Side-chain replacements in an antibody Fv against a Luteibacter CdiI protein

The starting design is an antibody Fv that sits across helices and adjoining loops of its target, a CdiI immunity protein domain-containing protein from Luteibacter. All structures and binding effects described here come from computer prediction, with none measured in a laboratory.

Target sequence: MNEQLVRALIDVCVFLEYSGDDVIEPDAAVKAFEDLAATLQSAEPSVQRELRSEISRQASSFGPGTSSFVEHLADHIGLHGAE

Starting design: VH: EVQLVQSGPELKKPGASVKVSCKASGYTFTKRALNWVRQAPGQGLEWMGWIDLETGKPTYADDFKGRFVFSLDTSVSTAYLQISSLKAEDTAVYYCERYILTSNWGQGTLVTVSS VL: DIQVTQSPSSLSASVGDRVTITCITSTDILFGLNWYQQKPGKVPKLLISGASRLQPGVPSRFSGSGSGTDFTLTISSLQPEDVATYYCLQERGDTATFGQGTKVEIK

Co-folded model of the target and the binder:
Amino acid sequence: MNEQLVRALIDVCVFLEYSGDDVIEPDAAVKAFEDLAATLQSAEPSVQRELRSEISRQASSFGPGTSSFVEHLADHIGLHGAE
Amino acid sequence: EVQLVQSGPELKKPGASVKVSCKASGYTFTKRALNWVRQAPGQGLEWMGWIDLETGKPTYADDFKGRFVFSLDTSVSTAYLQISSLKAEDTAVYYCERYILTSNWGQGTLVTVSS
Amino acid sequence: DIQVTQSPSSLSASVGDRVTITCITSTDILFGLNWYQQKPGKVPKLLISGASRLQPGVPSRFSGSGSGTDFTLTISSLQPEDVATYYCLQERGDTATFGQGTKVEIK
Repeated sequence: MNEQLVRALIDVCVFLEYSGDDVIEPDAAVKAFEDLAATLQSAEPSVQRELRSEISRQASSFGPGTSSFVEHLADHIGLHGAE
Repeated sequence: EVQLVQSGPELKKPGASVKVSCKASGYTFTKRALNWVRQAPGQGLEWMGWIDLETGKPTYADDFKGRFVFSLDTSVSTAYLQISSLKAEDTAVYYCERYILTSNWGQGTLVTVSS
Repeated sequence: DIQVTQSPSSLSASVGDRVTITCITSTDILFGLNWYQQKPGKVPKLLISGASRLQPGVPSRFSGSGSGTDFTLTISSLQPEDVATYYCLQERGDTATFGQGTKVEIK
């Protein structure tokens, strides 16, 4: 799994979660996240498990507050491979 | 726009206490982390720790465990740094800072501790 | 806490010079390193997040690179307004550490 592609995905998810209403309308942010999640859920189960693993690996590289969001991001997306 | 406005400068004697405030405006206060950073005169930046704005739980860097207390009053969108038993080496500018998407710094609060 | 060694502590260069500042961490932090600029009398300003992500409004002459333990801030062509002290900030989970700073001056 390409590290930079996963980081870009995480960065977009962080943007959608934490943007203020003056940056992105809340319902639009929810829609974008749901569409992103649906696309990722259509990937092969093995790809989803690899993605979950890499998201978890990168979570600690984010600072206070954000690292917790990233740590649980794969669950928010609904990826395969939750214990 | 997000703004962090800190309380004014403080002049204190050794052994006293001080409470620095950091008031946020421009968005929902409780969704993000707030960091505290110290800079002694002519010295570098020191990360002191952070407070979780949703839970009120503080985390301190090792050198700041003890006399330093972070707290919140969410009803007025304000974070606080309290320093007890002030020492001369506590003389510094104290910043609050928020970073998730962009970095926003308060203007700094100079605390001077002198006899 | 993770140790951070920033070098050099100061440098003097001419306008147009390429400037390189380095931070080395005691343990692998992947990309959890940010770069700040502080001009005299001013609050610090974030330039680079996550090792290489240039912040909005920051001139493209600034770039960051590295991962793991060895990180670099580069100013491709130093300008007079770049006179400042630069700090790296290492982040890992719930903790962070600033480097000692690098004072950049024009010769």

Numbering is sequential along each chain. Binder residues carry VH or VL, and unprefixed residues belong to the target.

Initially, VH Arg32 meets Tyr18, VH Leu101 rests on Val14, Phe15 and Ser19, and VH Trp50 covers Pro64 and Gly65. The first and third VL binding loops gather around the stretch from Arg57 to Gly63, while VL Arg53 forms a salt bridge with Asp11. Each step modifies the incumbent, the best design so far.

1. VL Leu30 lies against Arg57 and Ser61, while VL Thr95 has no stable target contact. Can a variant with VL L30Y and VL T95S out-bind the starting design? Result: Yes, by a wide predicted margin, and both replacements carry forward. VL Tyr30 keeps the packing and adds a hydrogen bond to Arg57, VL Ser95 grazes Pro64, and VH Lys31 gains a salt bridge with Glu17. A ring tipped with a hydroxyl plausibly suits this polar helix surface, though neither replacement is tested alone.

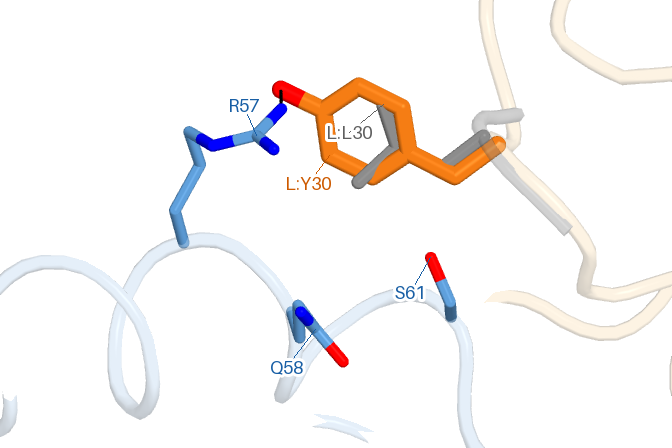
VL L30Y, with the old side chain gray, the new one orange, and target Arg57, Gln58 and Ser61 blue. Dashes in these pictures mark polar contacts in a single prediction; a bond that most other predictions lack is treated as absent in the text.

2. VH Ala33 just reaches Pro64, and VL Tyr30 engages Arg57 and Ser61. Is the effect of VH A33I with VL Y30R on affinity enhancing, neutral or detrimental? Result: Strongly detrimental, as predicted. The variant cannot be placed reliably on the target, so its contacts are unknown. Charge repulsion from Arg57 and crowding near Pro64 are both possible causes.

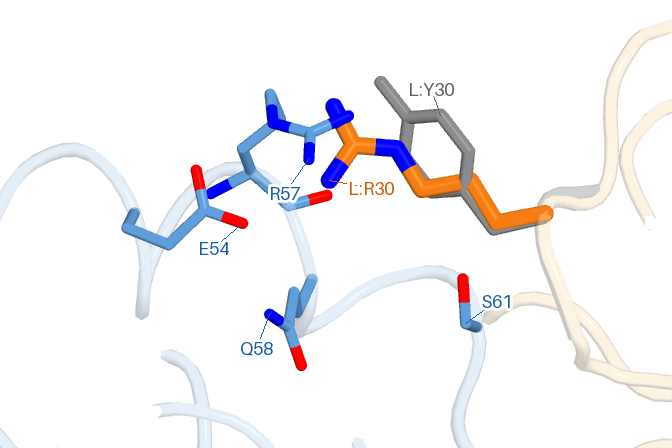
VL Y30R laid onto the earlier design's pose, near target Glu54, Arg57, Gln58 and Ser61.

3. VL Phe31 nestles among Arg7, Gln58, Ser61 and Phe62, VL Glu91 rests on Gly63, and VH Thr102 makes no lasting contact. If built, would a variant with VH T102S, VL F31P and VL E91D beat the incumbent? Result: Probably not; it is predicted to fall far short. No dependable pose emerges. Proline removes the aromatic ring and constrains the backbone, which may matter, but the other replacements could share the blame.

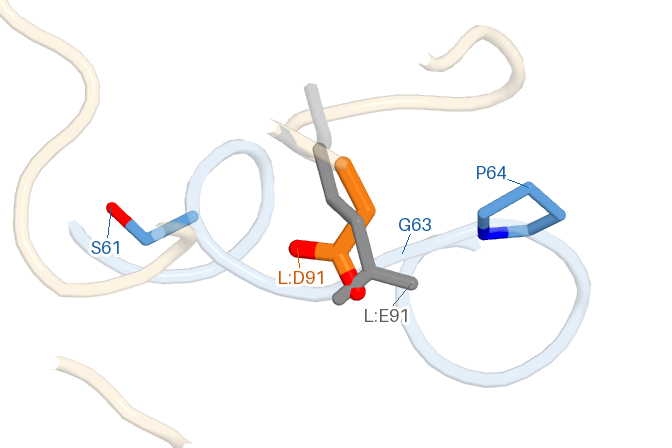
VL E91D superimposed on the earlier design's pose, beside target Ser61, Gly63 and Pro64.

4. VL Gly50 hydrogen-bonds through its backbone to Arg7. Can the VL G50L variant out-bind the incumbent? Result: No, its modelled binding falls short. VL Leu50 retains the bond and adds packing against Arg7 and Phe62, so the contacts do not explain the loss.

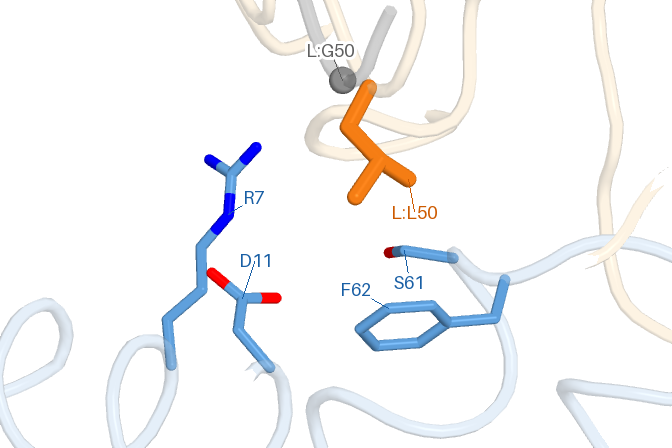
VL G50L with target Arg7, Asp11, Ser61 and Phe62.

5. VH Tyr99 has no persistent contact with the target. Is VH Y99V enhancing, neutral or detrimental for affinity? Result: Enhancing, by prediction, and the variant becomes the incumbent. VH Val99 makes no steady contact either. The benefit may be indirect, with a compact, branched, nonpolar side chain helping the third VH loop settle.

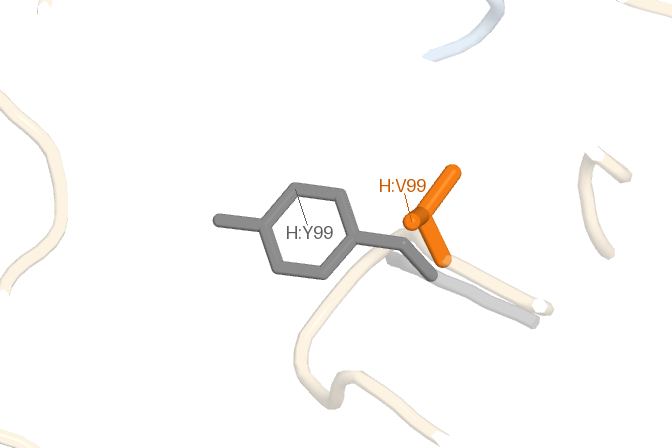
VH Y99V, with no target residue close enough to be drawn.

6. VH Tyr27 brushes Gly20, VL Ser95 brushes Pro64, and VL Phe31 spans Arg7, Gln58, Ser61 and Phe62. Would a variant carrying VH Y27F, VL F31I and VL S95A bind better than the incumbent? Result: Probably not; much weaker binding is expected. VL Ile31 reaches only Arg7, VH Phe27 has no stable contact, and VL Ala95 still brushes Pro64. VH Leu101 gains Ser19, but VH Ile100 loses its packing on Gly65, and hydrogen bonds from VH Lys31 to Glu17 and VL Ile29 to Ser61 disappear. Isoleucine may be a poor substitute for a flat ring here, although its effect is not isolated.

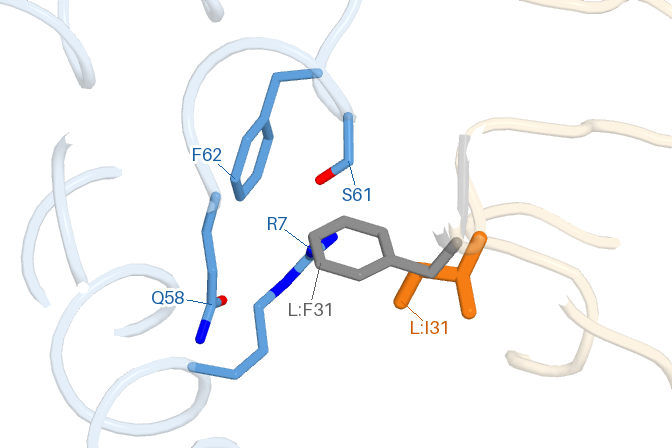
VL F31I among target Arg7, Gln58, Ser61 and Phe62.

7. VH Tyr27 and VL Ser95 only skim Gly20 and Pro64, respectively. Can VH Y27L with VL S95Y out-bind the incumbent? Result: No, the prediction is a tie, and neither is kept. VH Leu27 leans on Asp22, VL Tyr95 skims Pro64, and VL Tyr30 loses its packing against Ser61. The apparent tolerance of both positions points toward VL F31I as the main problem in step 6.

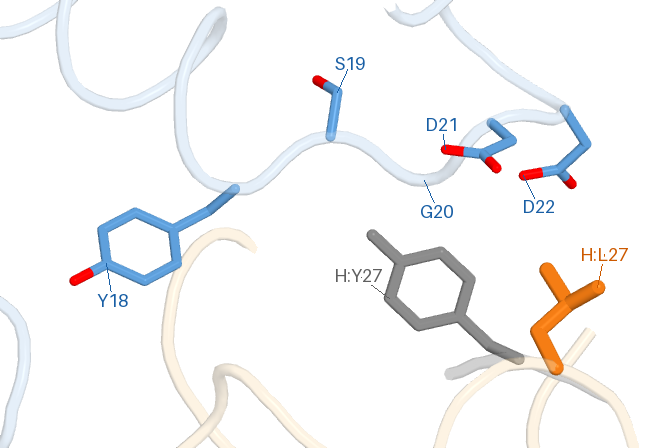
VH Y27L beside the target stretch from Tyr18 to Asp22.

8. In the incumbent, VH Leu101 covers Val14, Phe15 and Tyr18. VL Tyr30 hydrogen-bonds to Glu3 and Arg57 and also contacts Gln58 and Ser61, while VL Ser95 grazes Pro64. Are VH L101R, VL Y30L and VL S95N together enhancing, neutral or detrimental? Result: Severely detrimental to computed affinity. VH Arg101 retains only Phe15, and VL Leu30 touches Arg57 and Gln58 without hydrogen bonds. VL Asn95 still grazes Pro64, and VH Ile100 leaves Gly65. A charge on a hydrophobic patch and the missing hydroxyl probably both contribute.

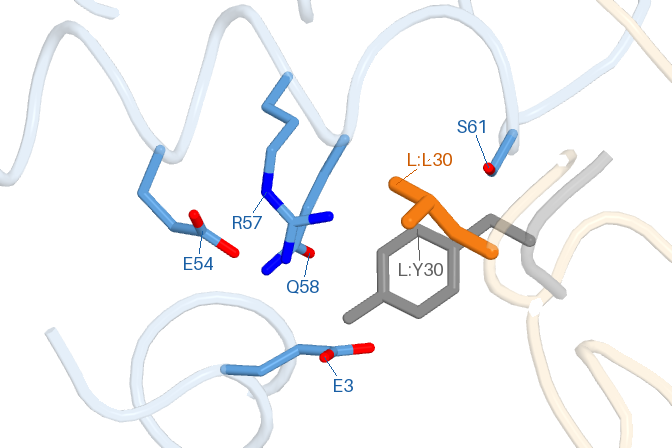
VL Y30L with target Glu3, Glu54, Arg57, Gln58 and Ser61.

9. VL Arg92 makes only glancing contact with Ser60 and Phe62. If built, would the VL R92S variant beat the incumbent? Result: Probably not; it is modelled to bind less well. VL Ser92 keeps those light contacts, but VH Ile100 again loses Gly65. The local contacts offer no explanation, so arginine may help indirectly, perhaps by positioning the loops.

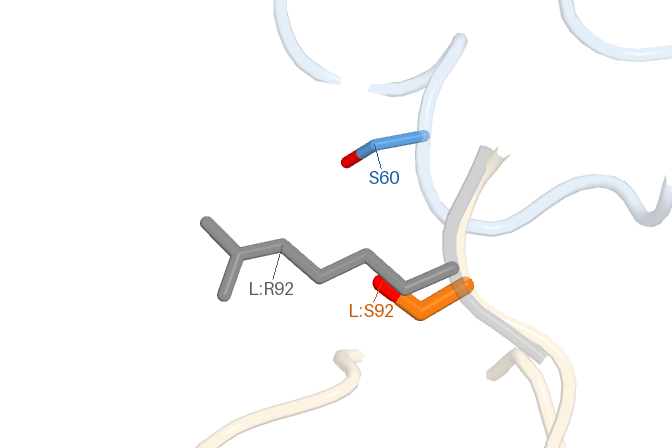
VL R92S next to target Ser60.

10. VH Arg32 lies against Tyr18 and hydrogen-bonds to its backbone. Can the VH R32S variant out-bind the incumbent? Result: No, it ties in predicted binding, and the incumbent stays. VH Ser32 has no steady hold on the target, while VL Glu91 gains packing against Pro64. The arginine's contacts seem either modest in value or readily offset.

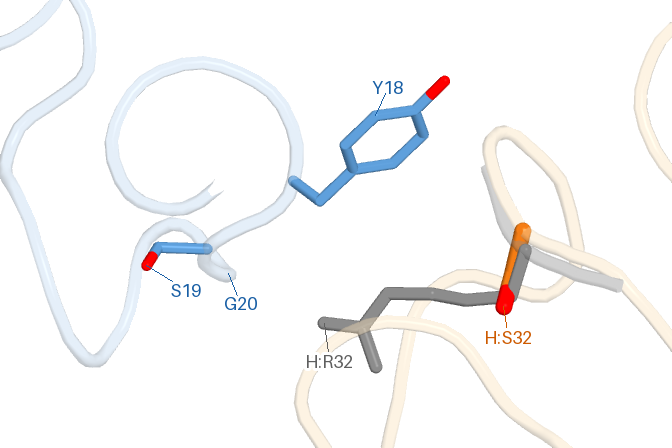
VH R32S near target Tyr18, Ser19 and Gly20.

11. VH Arg32 engages Tyr18, the VL Gly50 backbone bonds to Arg7, and VL Glu91 rests on Gly63. Is the combination of VH R32H, VL G50L and VL E91Q enhancing, neutral or detrimental? Result: Enhancing for predicted affinity, and all three carry forward. VH His32 preserves the Tyr18 interactions, and VL Leu50 trades the Arg7 bond for packing against Phe62. VL Gln91 keeps Gly63 and hydrogen-bonds to the backbone of Ser61 and Phe62. The VL Gly93 backbone gains a bond to Ser67, while VL Tyr30 loses Ser61. Unlike a carboxylate, glutamine's amide can donate hydrogen bonds to backbone carbonyls, a plausible but unisolated source of the gain. VL G50L hurts alone in step 4, so here it is either outweighed or better accommodated.

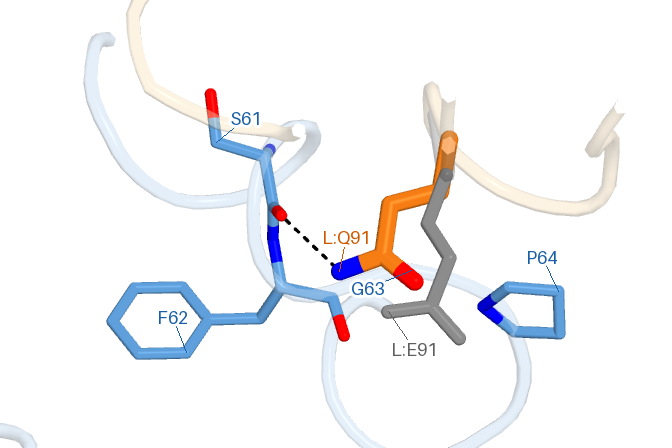
VL E91Q alongside target Ser61, Phe62, Gly63 and Pro64.

12. VL Phe31 still sits among Arg7, Gln58, Ser61 and Phe62, and VL Arg92 just reaches Ser60. Would a variant built with VL F31D and VL R92V beat the incumbent? Result: Probably not; its computed binding is weaker. VL Asp31 forms a salt bridge with Arg7 and a hydrogen bond to Ser61, and VL Val92 grazes Ser60. VL Leu50 and VL Gln91 gain packing against Ser61, but VH Ile100 loses Gly65, VH Leu101 loses Val14, and VL Tyr30 loses its Arg57 bond. The new polar interactions may not repay the lost ring and the cost of stripping water from aspartate.

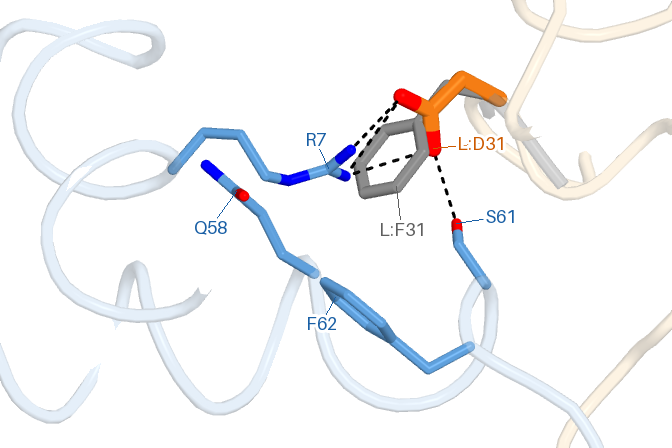
VL F31D with target Arg7, Gln58, Ser61 and Phe62.

13. VL Phe31 has the same neighbours, and the VL Gly93 backbone bonds to Ser67 and to the backbone of Ser60. Can VL F31Y with VL G93H out-bind the incumbent? Result: No, the pair is predicted to fall short. VL Tyr31 keeps the packing and adds hydrogen bonds to Gln58 and, through its backbone, Ser61. VL His93 retains the backbone bonds and presses against Ser60. However, VL Gln91 loses its Phe62 bond and VH Ile100 loses Gly65, suggesting that added bulk at either position shifts the fit.

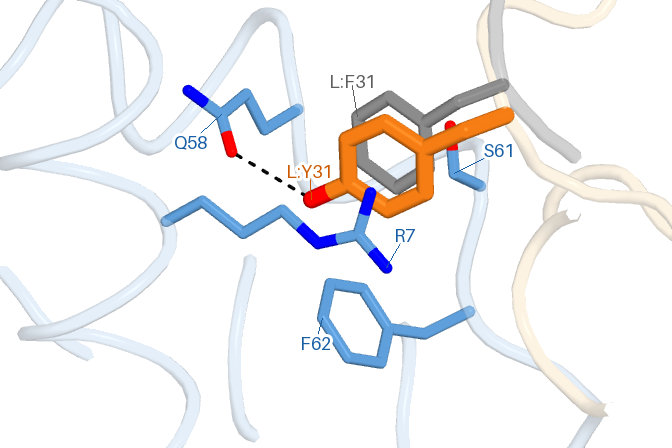
VL F31Y amid target Arg7, Gln58, Ser61 and Phe62.

14. VH Lys31 forms a salt bridge with Glu17 and bonds to its backbone, while VH Val99 now brushes Pro64. Is VH K31N with VH V99N enhancing, neutral or detrimental? Result: Detrimental to modelled affinity. VH Asn31 only skims Glu17 and Tyr18, VH Asn99 has no lasting contact, and VH Ile100 loses Gly65. Short, neutral asparagine cannot reproduce the charge pairing, a likely cost, though polarity at VH position 99 may also unsettle its loop.

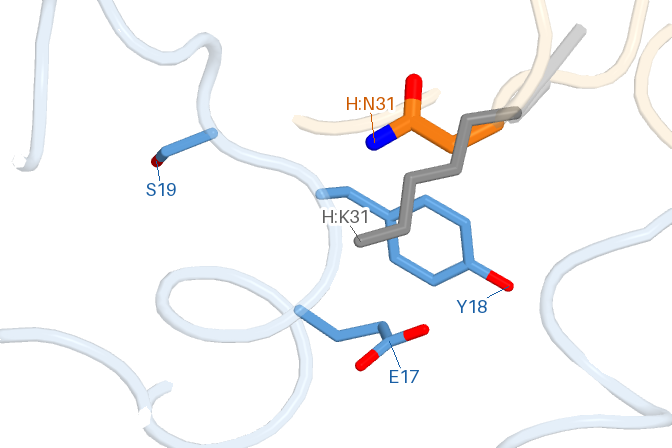
VH K31N near target Glu17, Tyr18 and Ser19.

15. VH His32 engages Tyr18, VH Ile100 bridges Tyr18 and Gly65, and VL Gln91 rests on Gly63 while bonding to the backbone of Ser61 and Phe62. If built, would a variant with VH H32W, VH I100E and VL Q91T beat the incumbent? Result: Probably not; it is expected to trail badly. VH Trp32 scarcely reaches Tyr18, and VH Glu100 keeps only Tyr18. VL Thr91 contacts Gly63 and Pro64 and retains the Ser61 bond, but loses the one to Phe62. Since step 10 tolerates lost contacts at VH position 32, the charge at VH 100 and the shorter reach at VL 91 are plausible causes, though tryptophan's bulk could also matter.

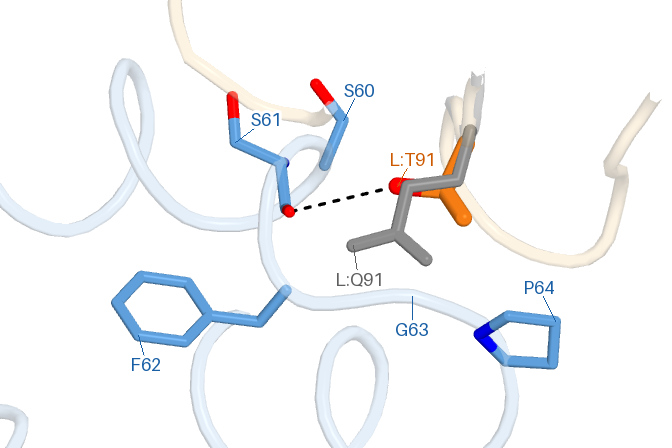
VL Q91T beside the target stretch from Ser60 to Pro64.

16. VL Gly32 lightly touches Ser61. Can the VL G32Q variant out-bind the incumbent? Result: No, its predicted binding is far weaker. This single replacement leaves no trustworthy pose. There may be no room for a long side chain, or the loop may need glycine's backbone freedom.

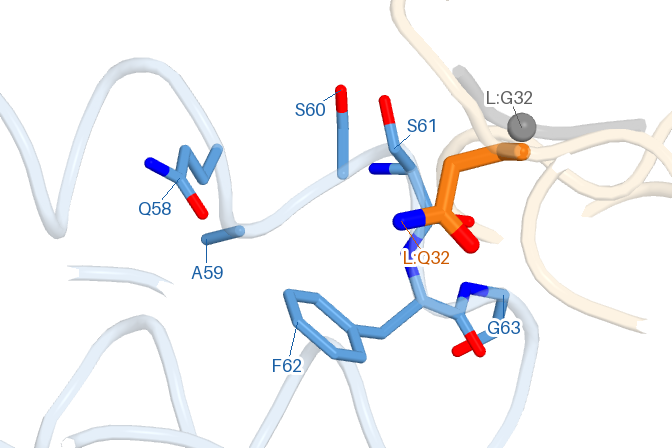
VL G32Q laid onto the earlier design's pose, with target Gln58 through Gly63.

17. VL Tyr30 bonds to Glu3 and Arg57 and lies against Gln58, VL Phe31 spans Arg7, Gln58, Ser61 and Phe62, and VL Gly32 grazes Ser61. Are VL Y30W, VL F31N and VL G32R together enhancing, neutral or detrimental? Result: Strongly detrimental in the prediction, with no reliable pose from which to read contacts. Step 16 suggests that losing the glycine could suffice, and removing the neighbouring hydroxyl and phenyl ring may add to the damage.

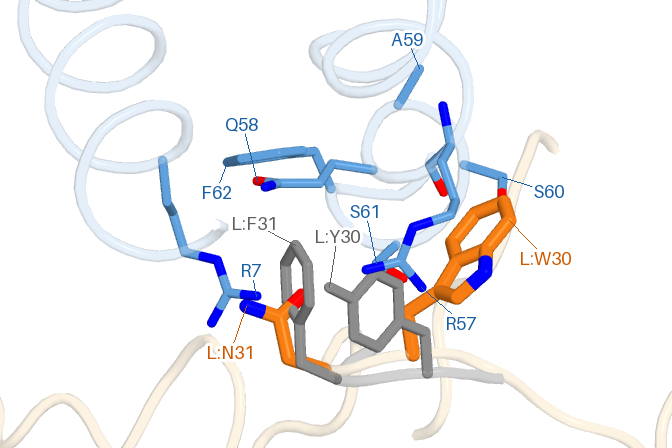
VL Y30W and VL F31N superimposed on the earlier design's pose, with target Arg7 and Arg57 through Phe62.

The best design overall is the incumbent from step 11, predicted to bind far better than the start. It carries VH R32H and VH Y99V, with VL L30Y, VL G50L, VL E91Q and VL T95S, and its interface is modelled with confidence.

Final design: VH: EVQLVQSGPELKKPGASVKVSCKASGYTFTKHALNWVRQAPGQGLEWMGWIDLETGKPTYADDFKGRFVFSLDTSVSTAYLQISSLKAEDTAVYYCERVILTSNWGQGTLVTVSS VL: DIQVTQSPSSLSASVGDRVTITCITSTDIYFGLNWYQQKPGKVPKLLISLASRLQPGVPSRFSGSGSGTDFTLTISSLQPEDVATYYCLQQRGDSATFGQGTKVEIK

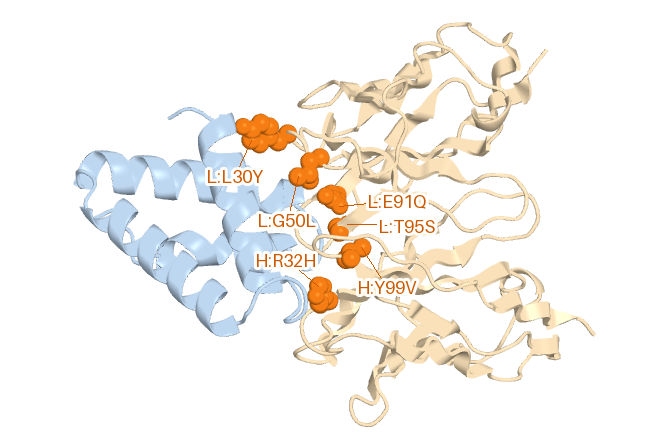
The whole final complex, with the target pale blue, the binder pale orange, and side chains that differ from the start as orange spheres.

Against the target surface around Arg7 and Arg57 to Gly63, the predictions favor close aromatic packing with well-placed hydrogen bonds: tyrosine at VL 30, phenylalanine at VL 31, glycine at VL 32, and a glutamine amide at VL 91 reaching the target backbone. The best design also retains backbone bonds from VL Ile29 and VL Gly93, the VL Arg53 salt bridge to Asp11, and VH Trp50 over Pro64 and Gly65, although no step isolates their worth.

Around Val14, Phe15, Tyr18 and Gly65, the predictions favor nonpolar side chains at VH 100 and 101, with lysine at VH 31 pairing with nearby Glu17. Valine at VH 99 and arginine at VL 92 are preferred despite little direct contact, whereas VH 27, VH 32 and VL 95 tolerate some variation.

The predictions argue against a long side chain at VL 32 and, on evidence from combined replacements, against charge at VH 100 or 101 and loss of the ring at VL 31. Extra local contacts alone do not ensure better predicted binding, so each replacement is best judged by what it does to the fit of both chains.